# Antibody substitutions against a WXG100 family protein

The target is a WXG100 family type VII secretion target from Micromonosporaceae.

Target sequence: MSALIIIDADALNRVAAELKVPAETVRRAIEAFNDTIAGIGKPWGDDKLGKEWAKVYNPGVLSVQEGFDQIVDSLIGLSEDFKTMAKAYLHAEQSNTR

Starting antibody Fv, numbered sequentially along each chain: VH: QVQLQQPGAELVKPGASVKLSCKASGYTLRGVYMHWVKQRPGRGLEWIGRIRMLSELIKYNEKFKSKATLTVDKPSSTAYMQLSSLTSEDSAVYYCAREDIDGGKRDQYWGQGTTLTVSS VL: QAVVTQESALTTSPGETVTLTCRSSTGAVTTGNGPNWVQEKPDHLFTGLIGGTSNRNPGVPARFSGSLIGDKAALTITGAQTEDEAIYFCALRINNQWVFGGGTKLTVL

The two are predicted to dock like this:
Amino acid sequence: MSALIIIDADALNRVAAELKVPAETVRRAIEAFNDTIAGIGKPWGDDKLGKEWAKVYNPGVLSVQEGFDQIVDSLIGLSEDFKTMAKAYLHAEQSNTR
Amino acid sequence: QVQLQQPGAELVKPGASVKLSCKASGYTLRGVYMHWVKQRPGRGLEWIGRIRMLSELIKYNEKFKSKATLTVDKPSSTAYMQLSSLTSEDSAVYYCAREDIDGGKRDQYWGQGTTLTVSS
Amino acid sequence: QAVVTQESALTTSPGETVTLTCRSSTGAVTTGNGPNWVQEKPDHLFTGLIGGTSNRNPGVPARFSGSLIGDKAALTITGAQTEDEAIYFCALRINNQWVFGGGTKLTVL
């Protein structure tokens, strides 16, 4: 009674590379979001109503910006994890070769 | 324990470029910003920019966008800041500051600074 | 453009509670600004105290606390000690950039 585990280091490296595609998509979304925010500026002014709106708007913008950064960081981290896994299996495979 | 190593001093001529280093002690690059900060004598702190150590996403203070270039050498856990077209206004102490943002903690660790002197 | 304003100097006595504030020219300070507090002691010794509004760095004494008070970020030292004499900077994220205040010189007499 045994489980056969088949690991393909080349497949792991391919998955690692494929994860960079969504990471680049998010990088472009970051740029587009920041460009849009810069273009909108601060149309509500500094009067009492405008200050109340800014209390909701500004934290929201900062939250989105940080969230995008973390998504990219997570995708790159996962890509590196697959690369590390591939290296470990290649090393173990070499150790088992006669 | 997080420690950041910076060279103590750099002396360069006007018009040249310099690349300042900030080496972090071996640990994860995930969820980490490296910030760069300028301090001139008798003045406060100016934020130059930050780089996300793993993904290399960068944000510059607009004032420094044409002056500073931030990079990372991931294998050595070393952040770099290159300052170009140096003038006497660039003479300052430059700090790196690590911000750990994993889990929302925002712990900060500061280097001891590099004193840059731009002199003919 | 954005200006972060702190008291230029404050004086307190050992055992007293003192509160330092940090105001933004762009509006009320929120958790979205990620208020950070850092202490500078002689010979350019910088120590991070508070991040993310209220999160104390490892090793920072419990007498230091961060909060939002009204429209400002605040650093409160409950039971100030003579070794707390230092310059305290706040930094706020505004438009995805850190903006430092001018620093508050705290004197403990």

All structures and binding outcomes here are computer predictions, not measurements.

## Heavy Leu54Gln

Heavy Leu54, in CDR-H2, rests against target Asp73 and Ile76. With glutamine there, predicted binding is stronger, and this variant becomes the working design.

Gln54 touches Asp73 and Gly77 and hydrogen-bonds to Glu80, which leucine's side chain cannot do. That polar reach probably suits this acidic surface. Elsewhere, heavy Lys74 gains a salt bridge to Glu80, light Asp71 meets target Lys51, and light Arg93 hydrogen-bonds to target Gln65.

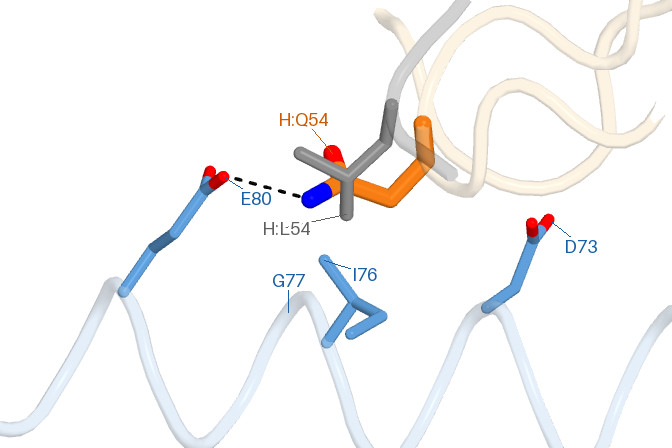
Heavy Leu54Gln, with the old side chain in gray, the new one in orange, and target Asp73, Ile76, Gly77 and Glu80 in blue. Only one of the repeated predictions is pictured each time, with dashes for its possible hydrogen bonds; a bond that most other predictions lack is treated as absent in the text.

## Heavy Arg52Ser

Heavy Arg52, also in CDR-H2, lies against target Asp69 and Asp73, forms salt bridges with both, and hydrogen-bonds to Gln70. Serine is predicted to impair binding severely and is not kept.

The variant cannot be placed reliably on the target. Short and neutral, serine presumably fails to replace either arginine's reach or its charge.

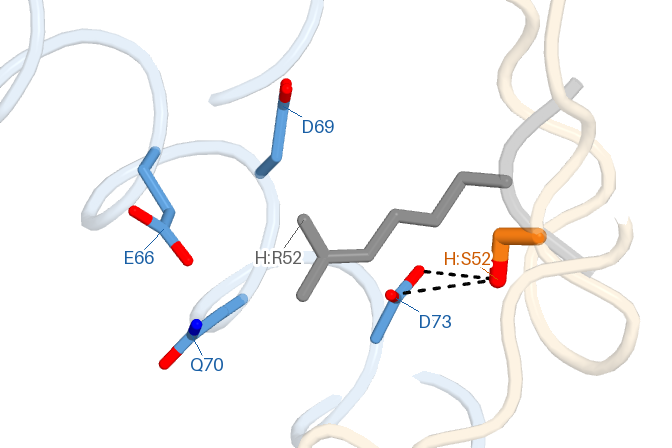
Heavy Arg52Ser with target Glu66, Asp69, Gln70 and Asp73.

## Heavy Arg52His

Histidine now replaces the same arginine, the partner of target Asp69, Gln70 and Asp73. Predicted binding is much weaker, so Arg52 stays.

Again no trustworthy complex emerges. Histidine can hydrogen-bond, but it is shorter and mostly uncharged at neutral pH, likely a poor match for the aspartates.

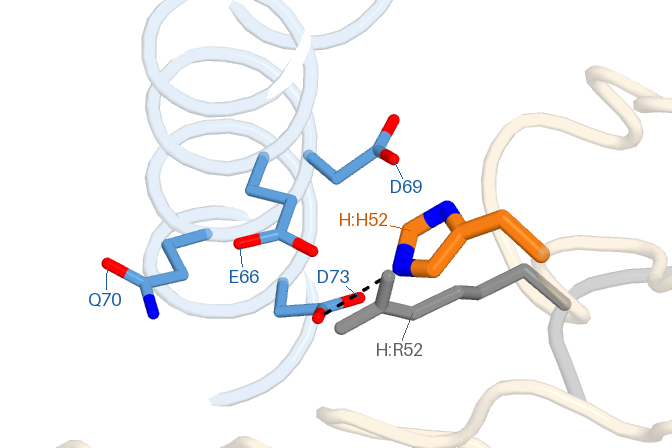
Heavy Arg52His with target Glu66, Asp69, Gln70 and Asp73.

## Heavy Glu56Arg

Heavy Glu56 sits in CDR-H2 without any consistent target contact. Reversing its charge with arginine is expected to hurt binding greatly, and the substitution is dropped.

The binding arrangement becomes uncertain, and contacts do not explain why. Glutamate may support the loop's shape between Ser55 and Leu57, which both touch the target.

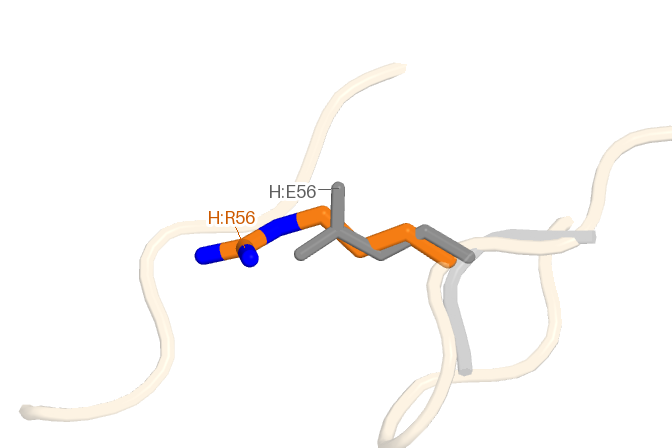
Close-up of heavy Glu56Arg, with no target residue near enough to show.

## Light Asn96Ser

Light Asn96, in CDR-L3, leans against target Gln65. The serine variant has far weaker predicted binding and is set aside.

Its position on the target is unresolved. Serine is polar too, but may be too short to preserve the contact or may support the loop differently.

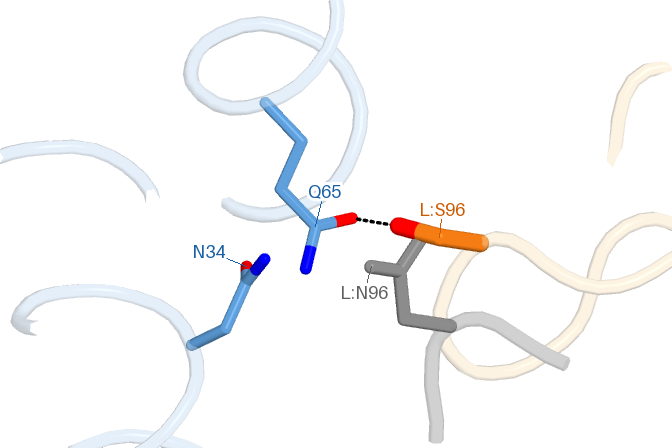
Light Asn96Ser with target Asn34 and Gln65.

## Light Thr30Phe

Light Thr30, in CDR-L1, touches target Lys55. Phenylalanine is predicted to impair binding sharply, leaving the working design unchanged.

No dependable binding mode is found. A large ring may not fit where threonine approaches the target helix.

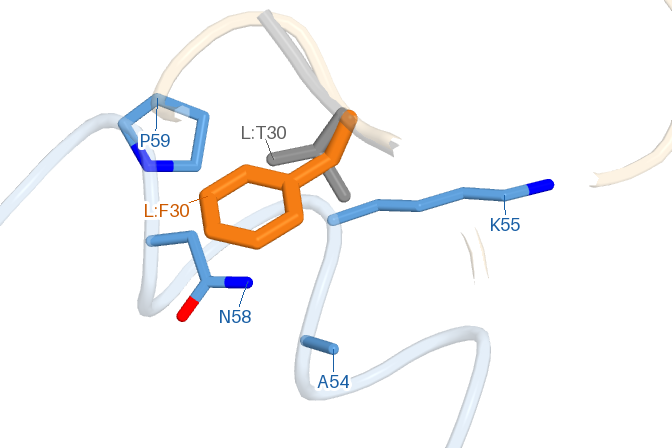
Light Thr30Phe laid onto the earlier design's pose, with target Ala54, Lys55, Asn58 and Pro59.

## Heavy Leu57Val

Heavy Leu57, in CDR-H2, nestles against target Arg27, Asp69 and Val72. Shortening it to valine is expected to hurt binding badly, so leucine remains.

The modelled complex is unreliable. Valine is still hydrophobic, but it branches nearer the backbone and probably cannot span the same patch.

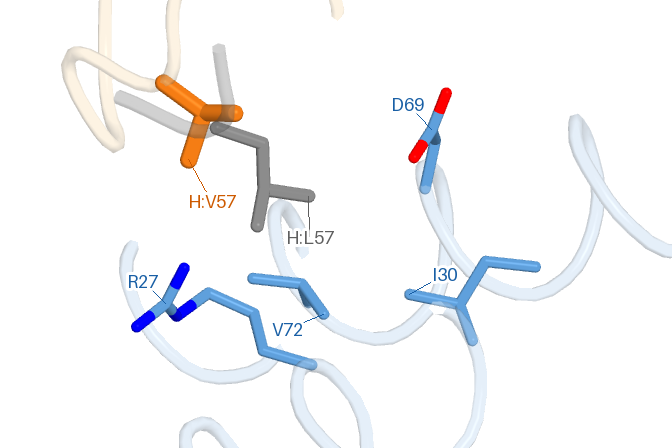
Heavy Leu57Val with target Arg27, Ile30, Asp69 and Val72.

## Heavy Glu56His

This variant puts histidine in place of heavy Glu56, which has no lasting hold on the target. Predicted binding is much weaker, and Glu56 is retained.

As with arginine, the antibody finds no convincing placement. Both substitutions remove a negative charge and add bulk, so either change could matter indirectly.

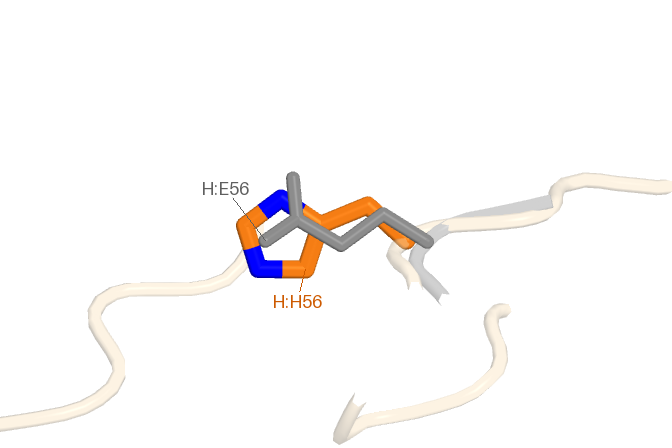
Close-up of heavy Glu56His, with no target residue near enough to show.

## Light Thr30Gln

Glutamine replaces light Thr30, the neighbor of target Lys55. It is predicted to impair binding heavily and is not carried forward.

The new contacts cannot be assigned with confidence. Polar glutamine and nonpolar phenylalanine both fare poorly, suggesting that threonine's compact, branched shape matters.

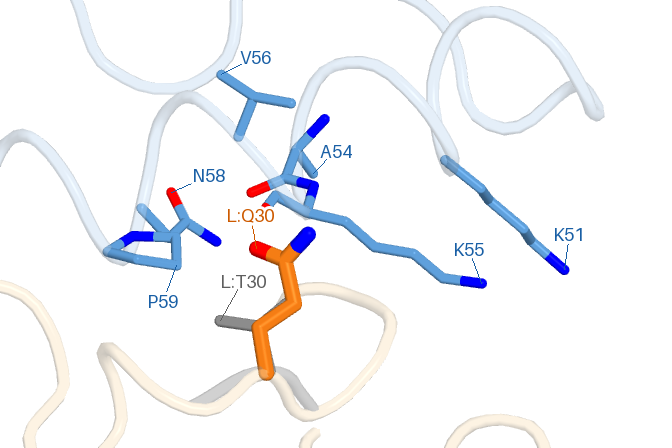
Light Thr30Gln laid onto the earlier design's pose, with target Lys51, Ala54, Lys55, Val56, Asn58 and Pro59.

## Heavy Gln108Glu

Heavy Gln108, in CDR-H3, makes no regular contact with the target. Glutamate is expected to help binding and joins Gln54 in the working design.

Glu108 also stays clear of the target. Heavy Arg30 gains contacts with target Asp73 and Ser74, while heavy Ser55 stops pressing against Asp73. A subtle adjustment of the loops is possible, but the contacts give no direct explanation.

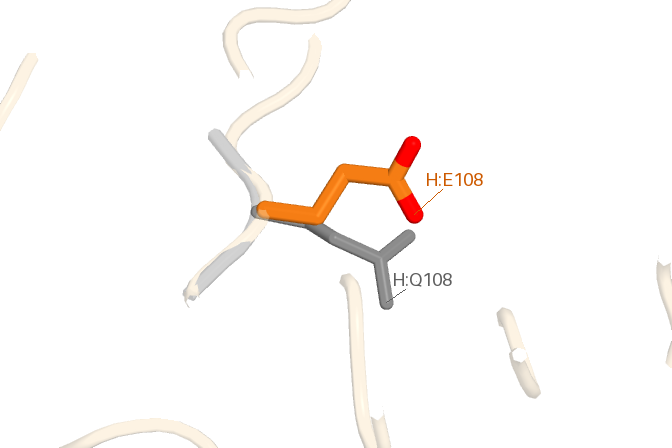
Close-up of heavy Gln108Glu, with no target residue near enough to show.

## Heavy Arg106Pro

Heavy Arg106, in CDR-H3, forms a salt bridge with target Glu66. With proline, predicted binding is far weaker, so the arginine stays.

No credible complex results. Proline removes the charge and constrains the backbone, and this variant cannot separate the two effects.

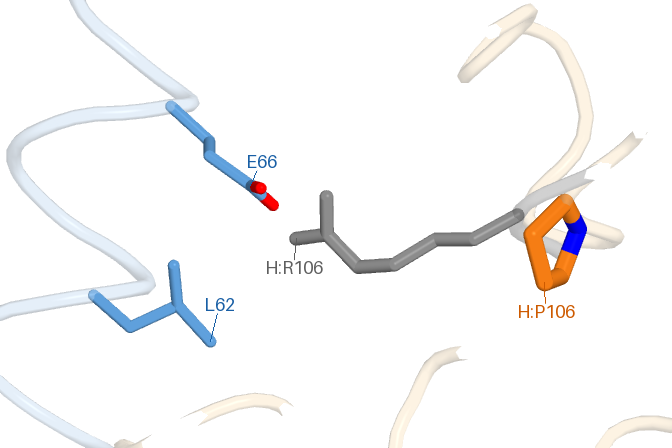
Heavy Arg106Pro laid onto the earlier design's pose, with target Leu62 and Glu66.

## Heavy Tyr33Phe

Heavy Tyr33, in CDR-H1, hydrogen-bonds to target Asp69. Phenylalanine is expected to hurt binding severely and is discarded.

The antibody's placement becomes doubtful. Only a hydroxyl is removed, which points to its bond with Asp69 as an important anchor.

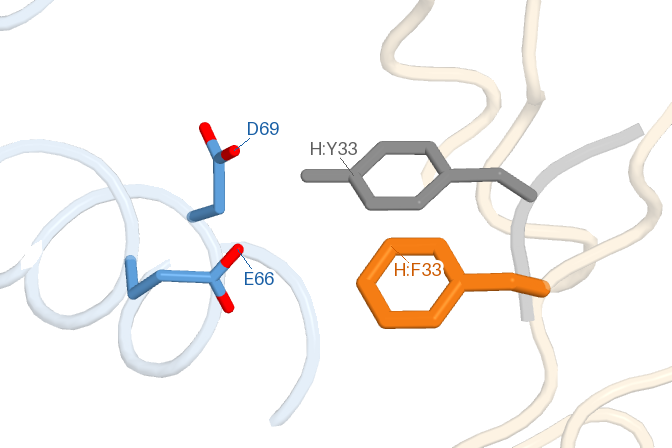
Heavy Tyr33Phe with target Glu66 and Asp69.

## Heavy Asp102Gln

Heavy Asp102, in CDR-H3, has no persistent target partner. Glutamine is predicted to improve binding and enters the working design alongside Gln54 and Glu108.

Gln102 has no steady partner either. Heavy Arg30 leaves target Ser74 to touch Gly77 and form a salt bridge with Asp81, while heavy Arg52 loses its salt bridge to Asp69. Removing a negative charge may ease the approach to an acidic surface, although Gln108Glu shows that this is no general rule.

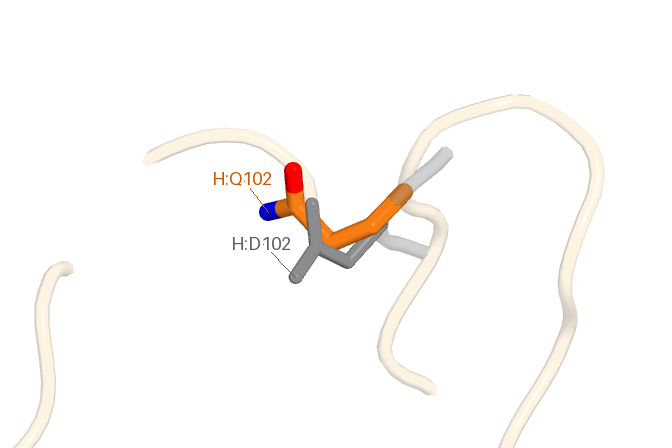
Close-up of heavy Asp102Gln, with no target residue near enough to show.

## Heavy Arg52Leu

Heavy Arg52 now touches target Asp69 and Asp73, with a salt bridge to Asp73 and a hydrogen bond to Gln70. With leucine, predicted binding is weaker, and arginine is kept.

Leu52 still touches both aspartates but loses the polar bonds. Heavy Ser55 gains hydrogen bonds to Asp73 and heavy Gln54 touches Gly77, apparently without compensating. All three replacements suggest that a long, positive side chain suits this position.

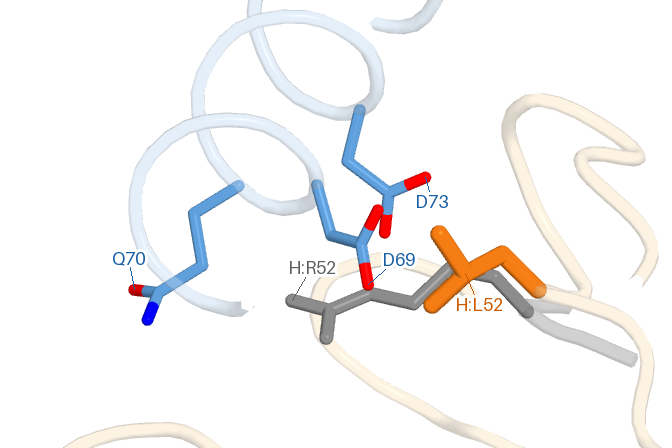
Heavy Arg52Leu with target Asp69, Gln70 and Asp73.

## Heavy Leu29Phe

Heavy Leu29, in CDR-H1, does not consistently meet the target. Phenylalanine leaves predicted binding essentially unchanged, and the working design keeps leucine.

Phe29 only grazes target Asp73, while light Thr30 loses contact with target Asn58. The ring seems to add little useful surface.

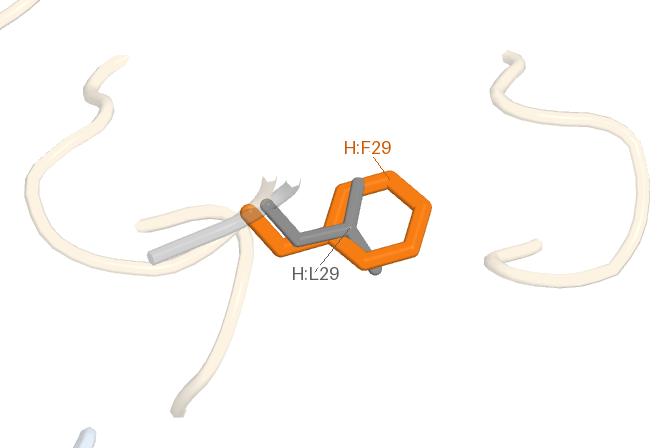
Close-up of heavy Leu29Phe, with no target residue near enough to show.

## Light Arg93Pro

Light Arg93, in CDR-L3, lies along target Leu62 and hydrogen-bonds to Gln65. Proline is expected to hurt binding and is not adopted.

Pro93 merely brushes Leu62 and loses the hydrogen bond. Light Thr30 also parts from target Lys55, and light Asp71 from target Lys51, suggesting a wider loosening of the light chain's fit.

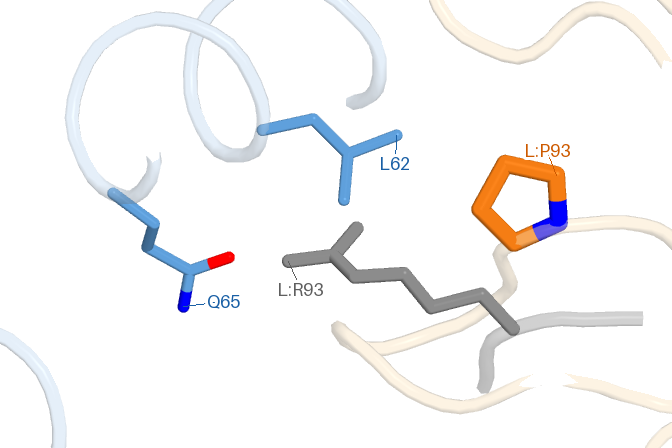
Light Arg93Pro with target Leu62 and Gln65.

## The resulting design

The best design carries heavy Leu54Gln + Gln108Glu + Asp102Gln. Its predicted binding is much stronger than that of the starting antibody, and its modelled interface is moderately confident.

Final sequence: VH: QVQLQQPGAELVKPGASVKLSCKASGYTLRGVYMHWVKQRPGRGLEWIGRIRMQSELIKYNEKFKSKATLTVDKPSSTAYMQLSSLTSEDSAVYYCAREDIQGGKRDEYWGQGTTLTVSS VL: QAVVTQESALTTSPGETVTLTCRSSTGAVTTGNGPNWVQEKPDHLFTGLIGGTSNRNPGVPARFSGSLIGDKAALTITGAQTEDEAIYFCALRINNQWVFGGGTKLTVL

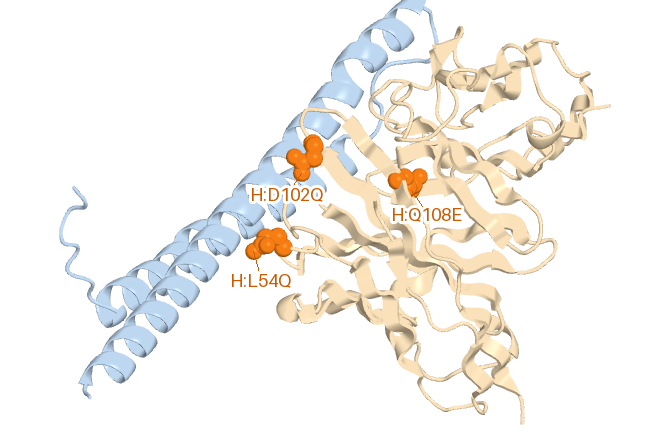
The whole final complex, with the target in pale blue, the binder in pale orange, and side chains that differ from the start as orange spheres.

## What this target wants from a binder

The predictions favor positive charges and hydrogen-bond donors along the target's acidic helical face. Heavy Arg106 pairs with Glu66, Tyr33 with Asp69, Arg52 with Gln70 and Asp73, and Gln54 with Glu80. Heavy Arg30 and Lys74 add salt bridges to Asp81 and Glu80, though neither was varied.

Shape appears to matter alongside charge. Heavy position 57 favors leucine's reach toward target Arg27 and Val72. Light position 30 favors compact threonine beside target Ala54, Lys55 and Asn58, and light position 93 favors arginine against Leu62 and Gln65.

Away from direct contact, the predictions favor heavy Glu56, Gln102 and Glu108, for reasons that remain unclear. They argue against replacing heavy Arg52 or Glu56, removing the heavy Tyr33 hydroxyl, shortening heavy Leu57 or light Asn96, enlarging light Thr30, and putting proline at heavy 106 or light 93.